The binder covered a patch of β-strands and adjoining loops on a rhamnogalacturonan lyase domain-containing protein from Candidatus Atribacteria bacterium CG2_30_33_13. The strands presented a tryptophan, a lysine and threonines, while the loops added prolines and an aspartate.

Target sequence: MNGDKAVTATFAANTGCLLVKVYNPEGAGYGAGWVKLFNNSMTFGPYDTDANGWYTFTNIPVGTYTLTATRPGNSGWISPSVQVTITIGAVCQEVELRYTN

The binder was a 118-residue nanobody (VHH), which began as: QVQLQESGGGLVQPGGSLRLSCIASGRTSSLFAIGWFRQVPGKERTFVSGINLETGKAYYVNSVKGRFTISRDRAKNTVYLQMNSLKPEDTAVYYCAALDRDFNYNYWGQGTQVTVSS

In silico complex, binder last:
Amino acid sequence: MNGDKAVTATFAANTGCLLVKVYNPEGAGYGAGWVKLFNNSMTFGPYDTDANGWYTFTNIPVGTYTLTATRPGNSGWISPSVQVTITIGAVCQEVELRYTN
Amino acid sequence: QVQLQESGGGLVQPGGSLRLSCIASGRTSSLFAIGWFRQVPGKERTFVSGINLETGKAYYVNSVKGRFTISRDRAKNTVYLQMNSLKPEDTAVYYCAALDRDFNYNYWGQGTQVTVSS
């Protein structure tokens, strides 16, 4: 239900793609949950990851964003926020997050 | 601003079923997800199940997968937890909690007791 994607053909021309992979704390596999990518101007998400903890942000305007994640039941399992600079590219940039605790 | 009220708890024999309800009221449009937690006296509250209120995608801790089902009725601002094949270890106070879009669990219900006794 992402019917309010505001991306236009112009943004598609000056956009990039980001594959996010979220891990459980040390000793655990990937952690499904929710991801959010935002800056002062724009917010993307929160969105559900797949069962492996992966989510791909597509058609994201170039720029610098804060990326963060949380999972259901995360009274202490939230990723640290990281800065991500989105550049134009046919191949998605990849970033890894790890829930703390 | 948001109030949550649980209901549906009670006493049931092992193998039995209960359906819990979590009714949300107030400014519910800011909520992203609702989850169920449970607490045994002397222990920390632990996650049981959660649901994304926009998409309906459900999440479960492994110990309840296949036995519990979370669902929502958007018109009633209500989230349900159908609990089947109940075991004594499911005995606890069950709380619903709401997650806002800034990833904060700021709203909790008062709890409803579930007792599964042999």

Residues are numbered sequentially along each chain, not by an antibody scheme. All structures were computed, and each substitution's effect was inferred from the predicted interface rather than measured.

In the starting model, the binder's F32 and F103 lay against target W34 and P46, its CDR2 gathered around target D48, and its CDR3 met target K36. Each candidate was made from the parent, meaning the best design at that point.

## Candidate 1: F32Y

The predicted binding verdict on F32Y was much worse. In the parent, this CDR1 phenylalanine rested against target W34 and P46. Tyrosine added only a hydroxyl, yet the binder could no longer be placed reliably, suggesting little tolerance for extra length or polarity there.

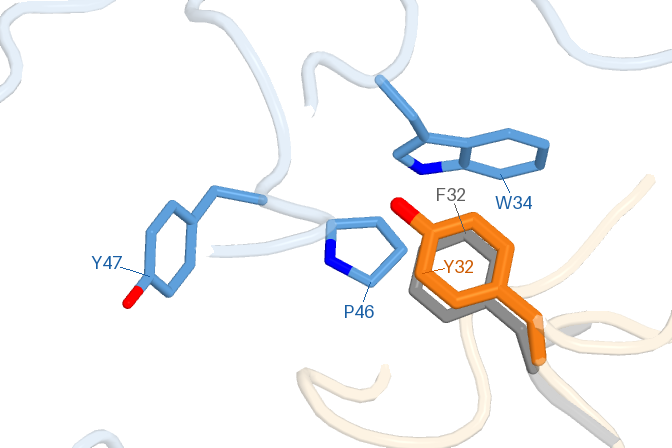
F32Y laid onto the parent's pose, with the old side chain gray, the new one orange, and target W34, P46 and Y47 blue. These views use one predicted model apiece and draw its polar contacts as dashes; the text counts only contacts that most of the models share.

## Candidate 2: F32E

Engineered into the parent, F32E greatly loosened predicted binding. A carboxylate replaced the ring that had met target W34 and P46, and no dependable pose emerged. Burying a charge against these largely nonpolar residues was probably costly.

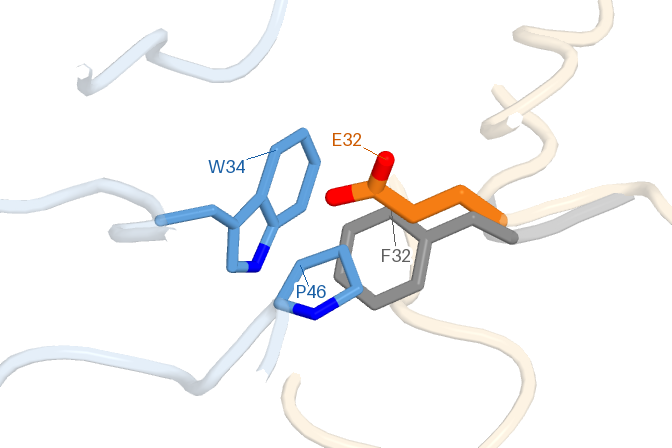
F32E laid onto the parent's pose beside target W34 and P46.

## Candidate 3: F32N

The F32N variant was predicted to bind far less tightly than the parent. Its placement on the target was uncertain. Asparagine is neutral but small and polar, so losing the ring against target W34 and P46 appeared harmful even without an added charge.

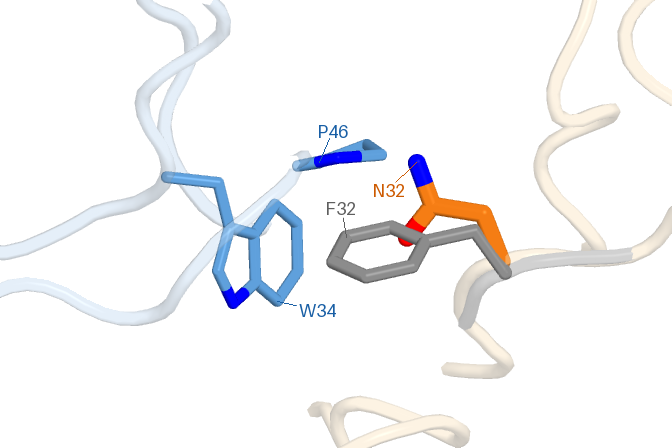
F32N on the parent's pose, with target W34 and P46.

## Candidate 4: D102E

Following D102E, the binder was expected to bind more weakly. The CDR3 aspartate had formed a salt bridge with target K36, whereas glutamate only grazed that lysine. With the charge unchanged, the extra methylene may have carried the carboxylate out of position.

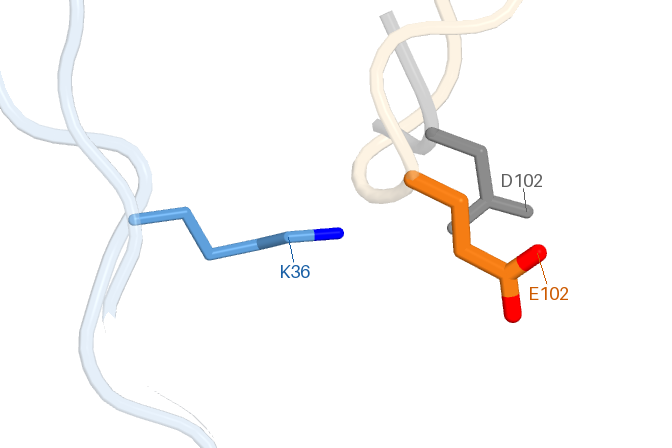
D102E beside target K36.

## Candidate 5: F32A

Predicted affinity following F32A turned out much lower. Alanine left only a methyl group where the ring had met target W34 and P46, and the model found no convincing arrangement. Nonpolar character alone seemed insufficient without the bulk to reach them.

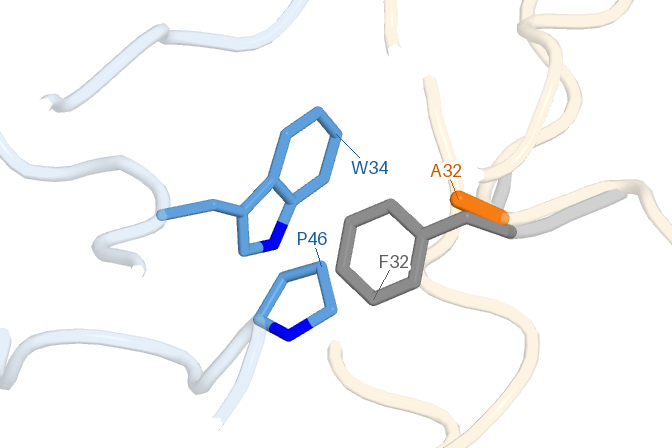
F32A overlaid on the parent's pose near target W34 and P46.

## Candidate 6: I34M

With I34M in the binder, the computed verdict was improved binding. Neither isoleucine nor methionine at this CDR1 position touched the target consistently, so the contacts did not explain the gain. This side chain usually points into a nanobody's core, where it might influence how the loop sits. I34M was carried forward.

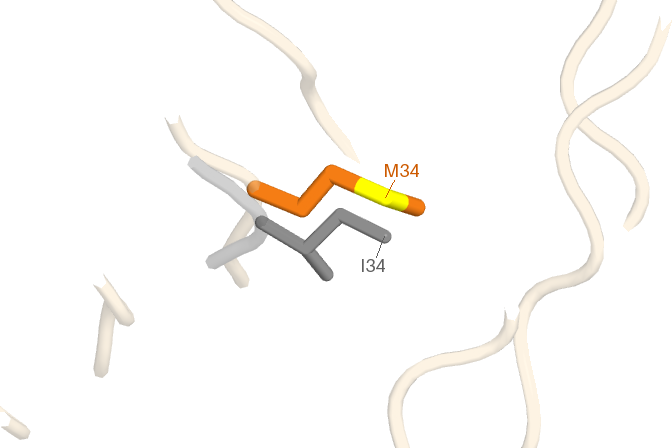
I34M, with no target residue close enough to be drawn.

## Candidate 7: Y59K

Introduced into the new parent, Y59K loosened modelled binding. The CDR2 tyrosine had hydrogen-bonded to target W34 and D48 while leaning against W34 and P72. Lysine still touched W34 but bonded to the backbone of target A32 instead.

Binder N52 and T55 also lost their hydrogen bonds to target D48. New contacts, including a salt bridge from binder K57 to that aspartate, apparently did not make up for the disrupted network.

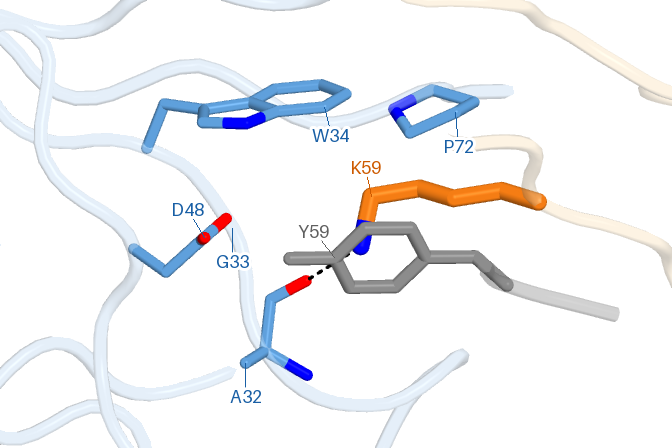
Y59K among target A32, G33, W34, D48 and P72.

## Candidate 8: F32E

The F32E variant, now carrying I34M, was predicted to bind much less tightly than its parent. Binder F32 had still been resting on target W34 and P46, and glutamate again left the pose unresolved. I34M had evidently made this spot no more hospitable to a charge.

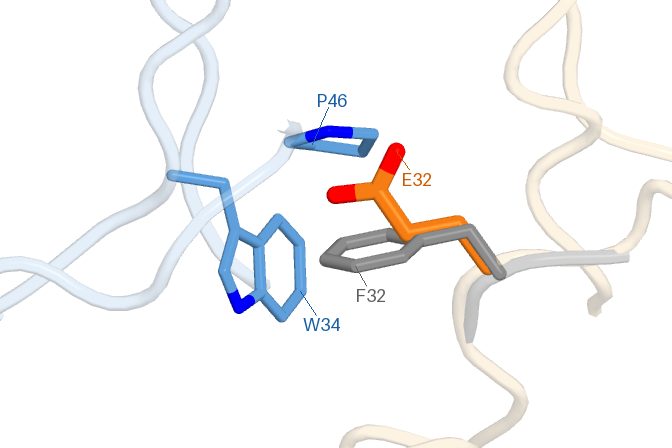
F32E laid onto the I34M parent's pose, with target W34 and P46.

## Candidate 9: Y59R

Following Y59R, predicted binding was weaker. Arginine stayed against target W34 and formed a salt bridge with D48, but gave up tyrosine's hydrogen bond to W34 and its contact with P72. Among other shifts, binder N52 lost its bond to target D48. A complementary charge seemed a poor substitute for a rigid ring with a well-placed hydroxyl.

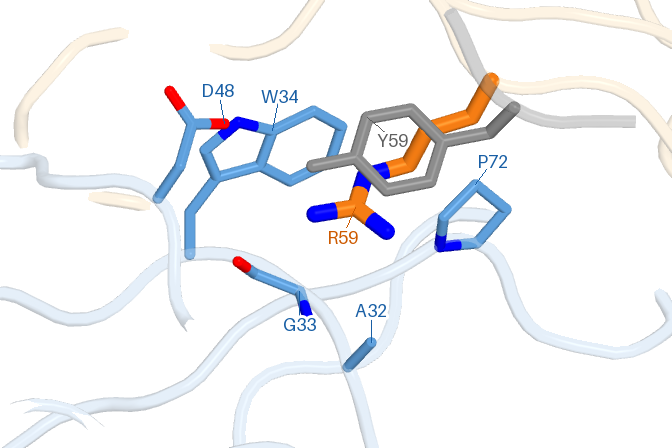
Y59R with target A32, G33, W34, D48 and P72.

## Candidate 10: F103Y

Computed affinity after F103Y came out far lower. This CDR3 phenylalanine had nestled among target W34, K36, P46, T68, A69 and T70, while the tyrosine variant had no trustworthy pose. Such a closely surrounded ring may have had neither room nor a partner for a hydroxyl.

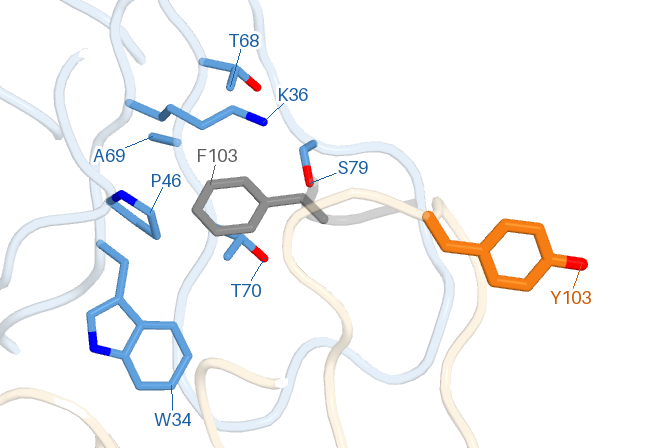
F103Y on the parent's pose, amid target W34, K36, P46, T68, A69 and T70.

## Candidate 11: K57H

For K57H, the verdict was sharply worsened predicted binding. The CDR2 lysine had run alongside target D48 and hydrogen-bonded to the backbone of T49. With histidine, the binder's position became uncertain. A shorter, mostly neutral ring probably could not reproduce lysine's reach or its charge near the aspartate.

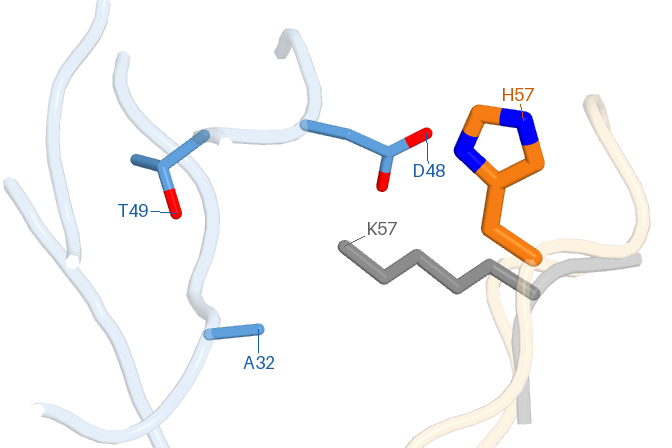
K57H near target A32, D48 and T49.

## Candidate 12: L99V

Built into the parent, L99V severely loosened predicted binding. The CDR3 leucine had touched target W34, and the valine variant could not be docked with confidence. Valine is shorter and branches next to the backbone, so it may have fallen short of the tryptophan or distorted the loop.

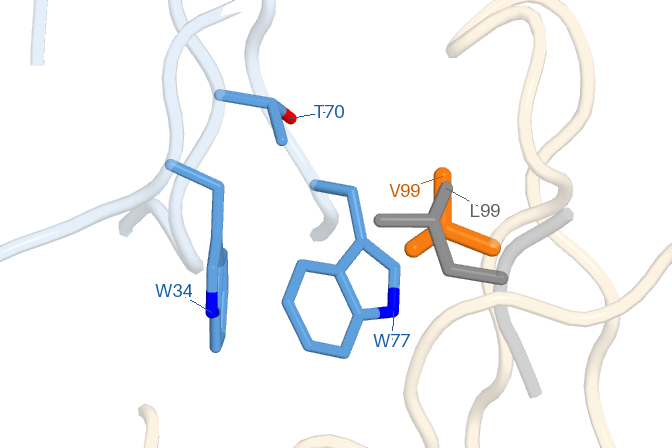
L99V with target W34, T70 and W77.

## Candidate 13: N106L

The complex with the N106L variant was modelled as much less tight than the parent's. The CDR3 asparagine had only brushed target G76, yet leucine left no reliable pose. That marginal contact did not explain so large a loss, though a role for asparagine in shaping CDR3 was possible.

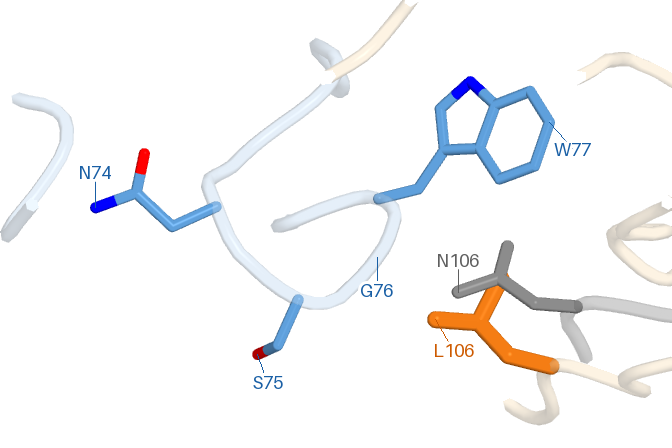
N106L beside target N74, S75, G76 and W77.

## Candidate 14: L99M

Following L99M, the binder was predicted to bind more strongly. Methionine kept the contact with target W34 and extended to T70. Elsewhere, binder F103 gained contact with target V35, and binder Y105 settled against target P72 and hydrogen-bonded to its backbone. The salt bridge between binder D102 and target K36 was lost.

Together with the valine result, this suggested that position 99 favored a long, flexible, nonpolar side chain. L99M joined I34M in the parent.

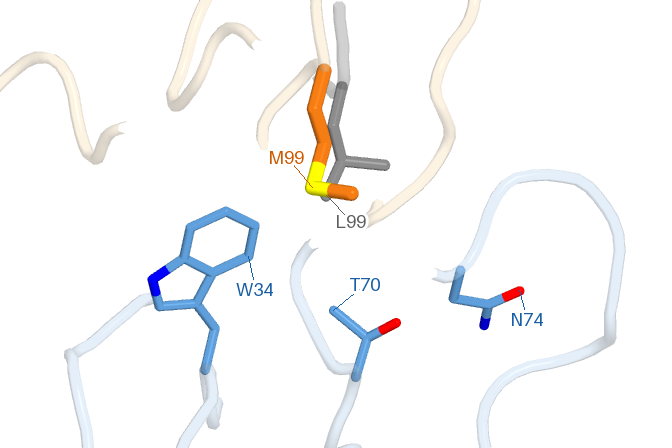
L99M with target W34, T70 and N74.

## Candidate 15: Y105N

Expected affinity following Y105N turned out much lower. The CDR3 tyrosine had lain against target P72 and N74 and bonded to the P72 backbone, but asparagine made no lasting contact. Binder Y59 also lost its hydrogen bond to target W34, while binder A33 and M99 picked up target W77. The tyrosine may have been an anchor without which the binder shifted.

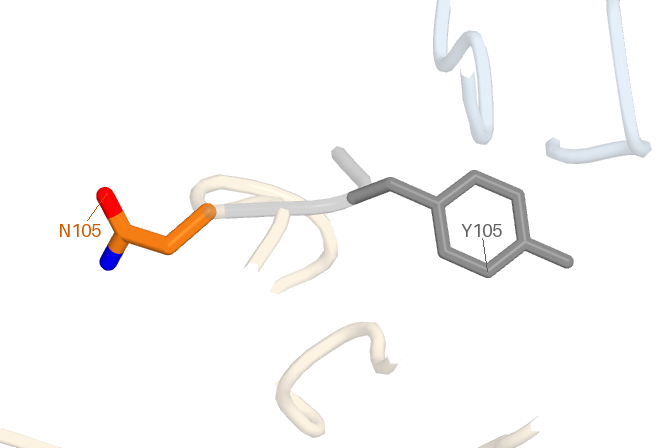
Y105N, with the parent laid onto the variant's pose and no target residue near enough to draw.

## Candidate 16: Y59F

The modelled verdict on Y59F was worsened binding. Phenylalanine preserved the ring's contacts with target W34 and P72 but lost the hydrogen bonds to W34 and D48. This isolated the hydroxyl and suggested that those bonds contributed in their own right, consistent with the lysine and arginine results.

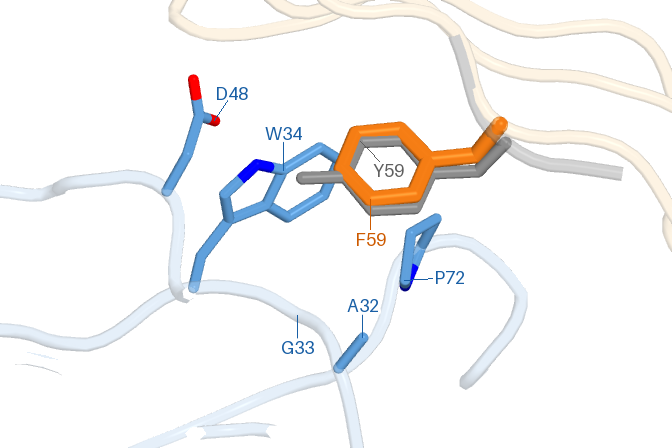
Y59F among target A32, G33, W34, D48 and P72.

## Candidate 17: F103Y

Engineered into the parent that now carried L99M, F103Y loosened predicted binding. This time a pose was obtained, in which tyrosine retained target P46 and T70 but lost W34, V35, K36, T68 and A69. The hydroxyl seemed to keep the ring from seating fully against the strands.

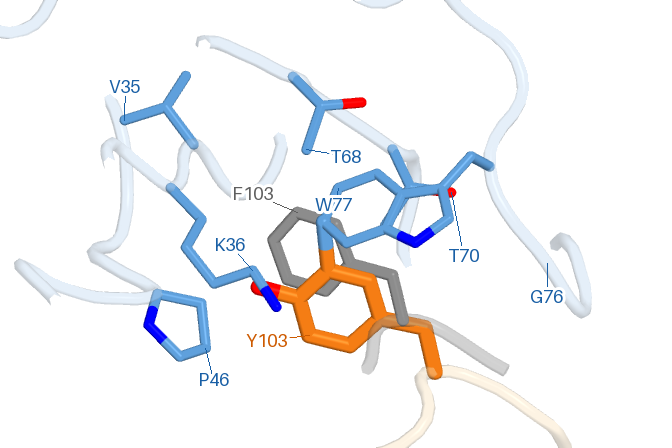
F103Y near target V35, K36, P46, T68 and T70.

## Candidate 18: T55S

The T55S variant was predicted to bind more tightly than the parent. Both threonine and serine at this CDR2 position hydrogen-bonded to target D48, so the contacts offered no clear reason. Removing the methyl group may have let the hydroxyl or the loop sit more comfortably. T55S was kept.

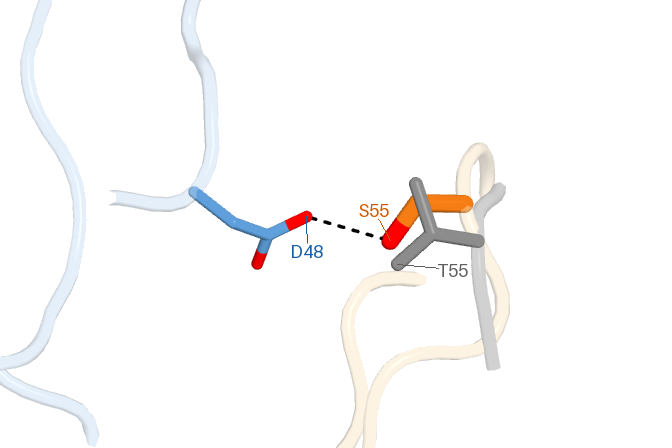
T55S beside target D48.

## Candidate 19: L31I

Following L31I, the binder was expected to bind about as strongly as before. Neither side chain at this CDR1 position held a steady contact with the target. Binder D102 regained its salt bridge with target K36, while binder F37 lost target G73 and S75, and binder R101 lost target P46. These shifts may have offset one another, and L31I was not kept.

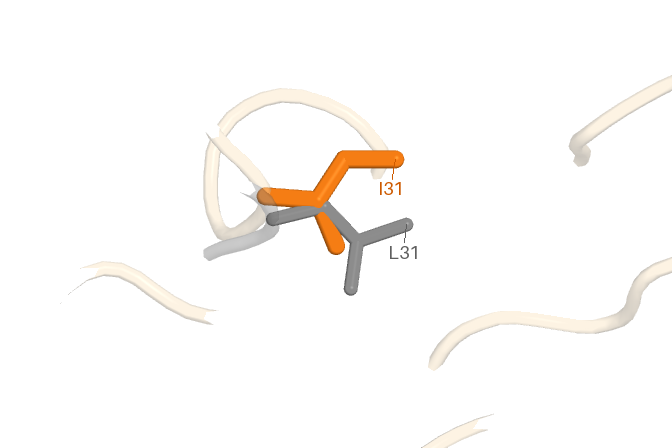
L31I, with no target residue within drawing range.

## The final design

The best design combined I34M, L99M and T55S, and was predicted to bind far better than the starting nanobody, with a confidently modelled interface.

Final sequence: QVQLQESGGGLVQPGGSLRLSCIASGRTSSLFAMGWFRQVPGKERTFVSGINLESGKAYYVNSVKGRFTISRDRAKNTVYLQMNSLKPEDTAVYYCAAMDRDFNYNYWGQGTQVTVSS

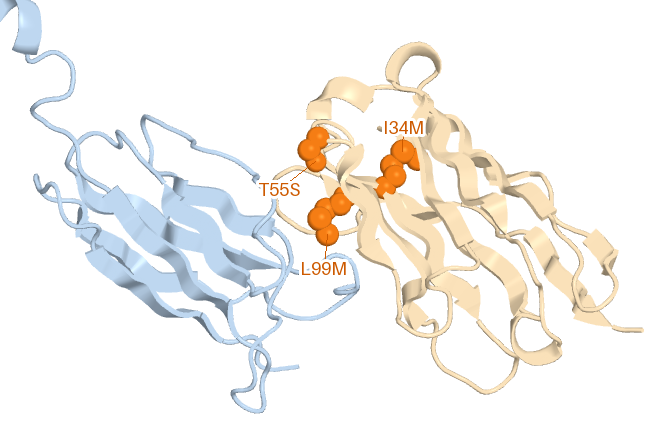
The whole final complex, with the target pale blue, the binder pale orange, and the I34M, L99M and T55S side chains as orange spheres.

## What the target wanted from a binder

The predictions favored closely fitted nonpolar side chains around target W34, P46 and T70: phenylalanine at binder positions 32 and 103, and methionine at 99. Smaller, polar or charged replacements at 32, an added hydroxyl on either ring, and the shorter valine at 99 were all disfavored.

Around target D48, they favored hydrogen bonds from binder N52, S55 and Y59, with K57 reaching the backbone of target T49. Position 59 did best with both ring and hydroxyl, and trading them for a positive charge lowered predicted affinity, as did histidine at 57. Along the target's P72 to S75 loop, the preference was for tyrosine at binder 105, accompanied by framework F37, F47 and W108, which were never varied.

Positions with little or no target contact also mattered. The predictions preferred methionine to isoleucine at binder 34, and asparagine to leucine at 106. Aspartate was favored over glutamate at 102, although the final model lacked its salt bridge. Overall, the predictions favored keeping the aromatic contacts and the network around target D48 intact while making modest changes of shape around them.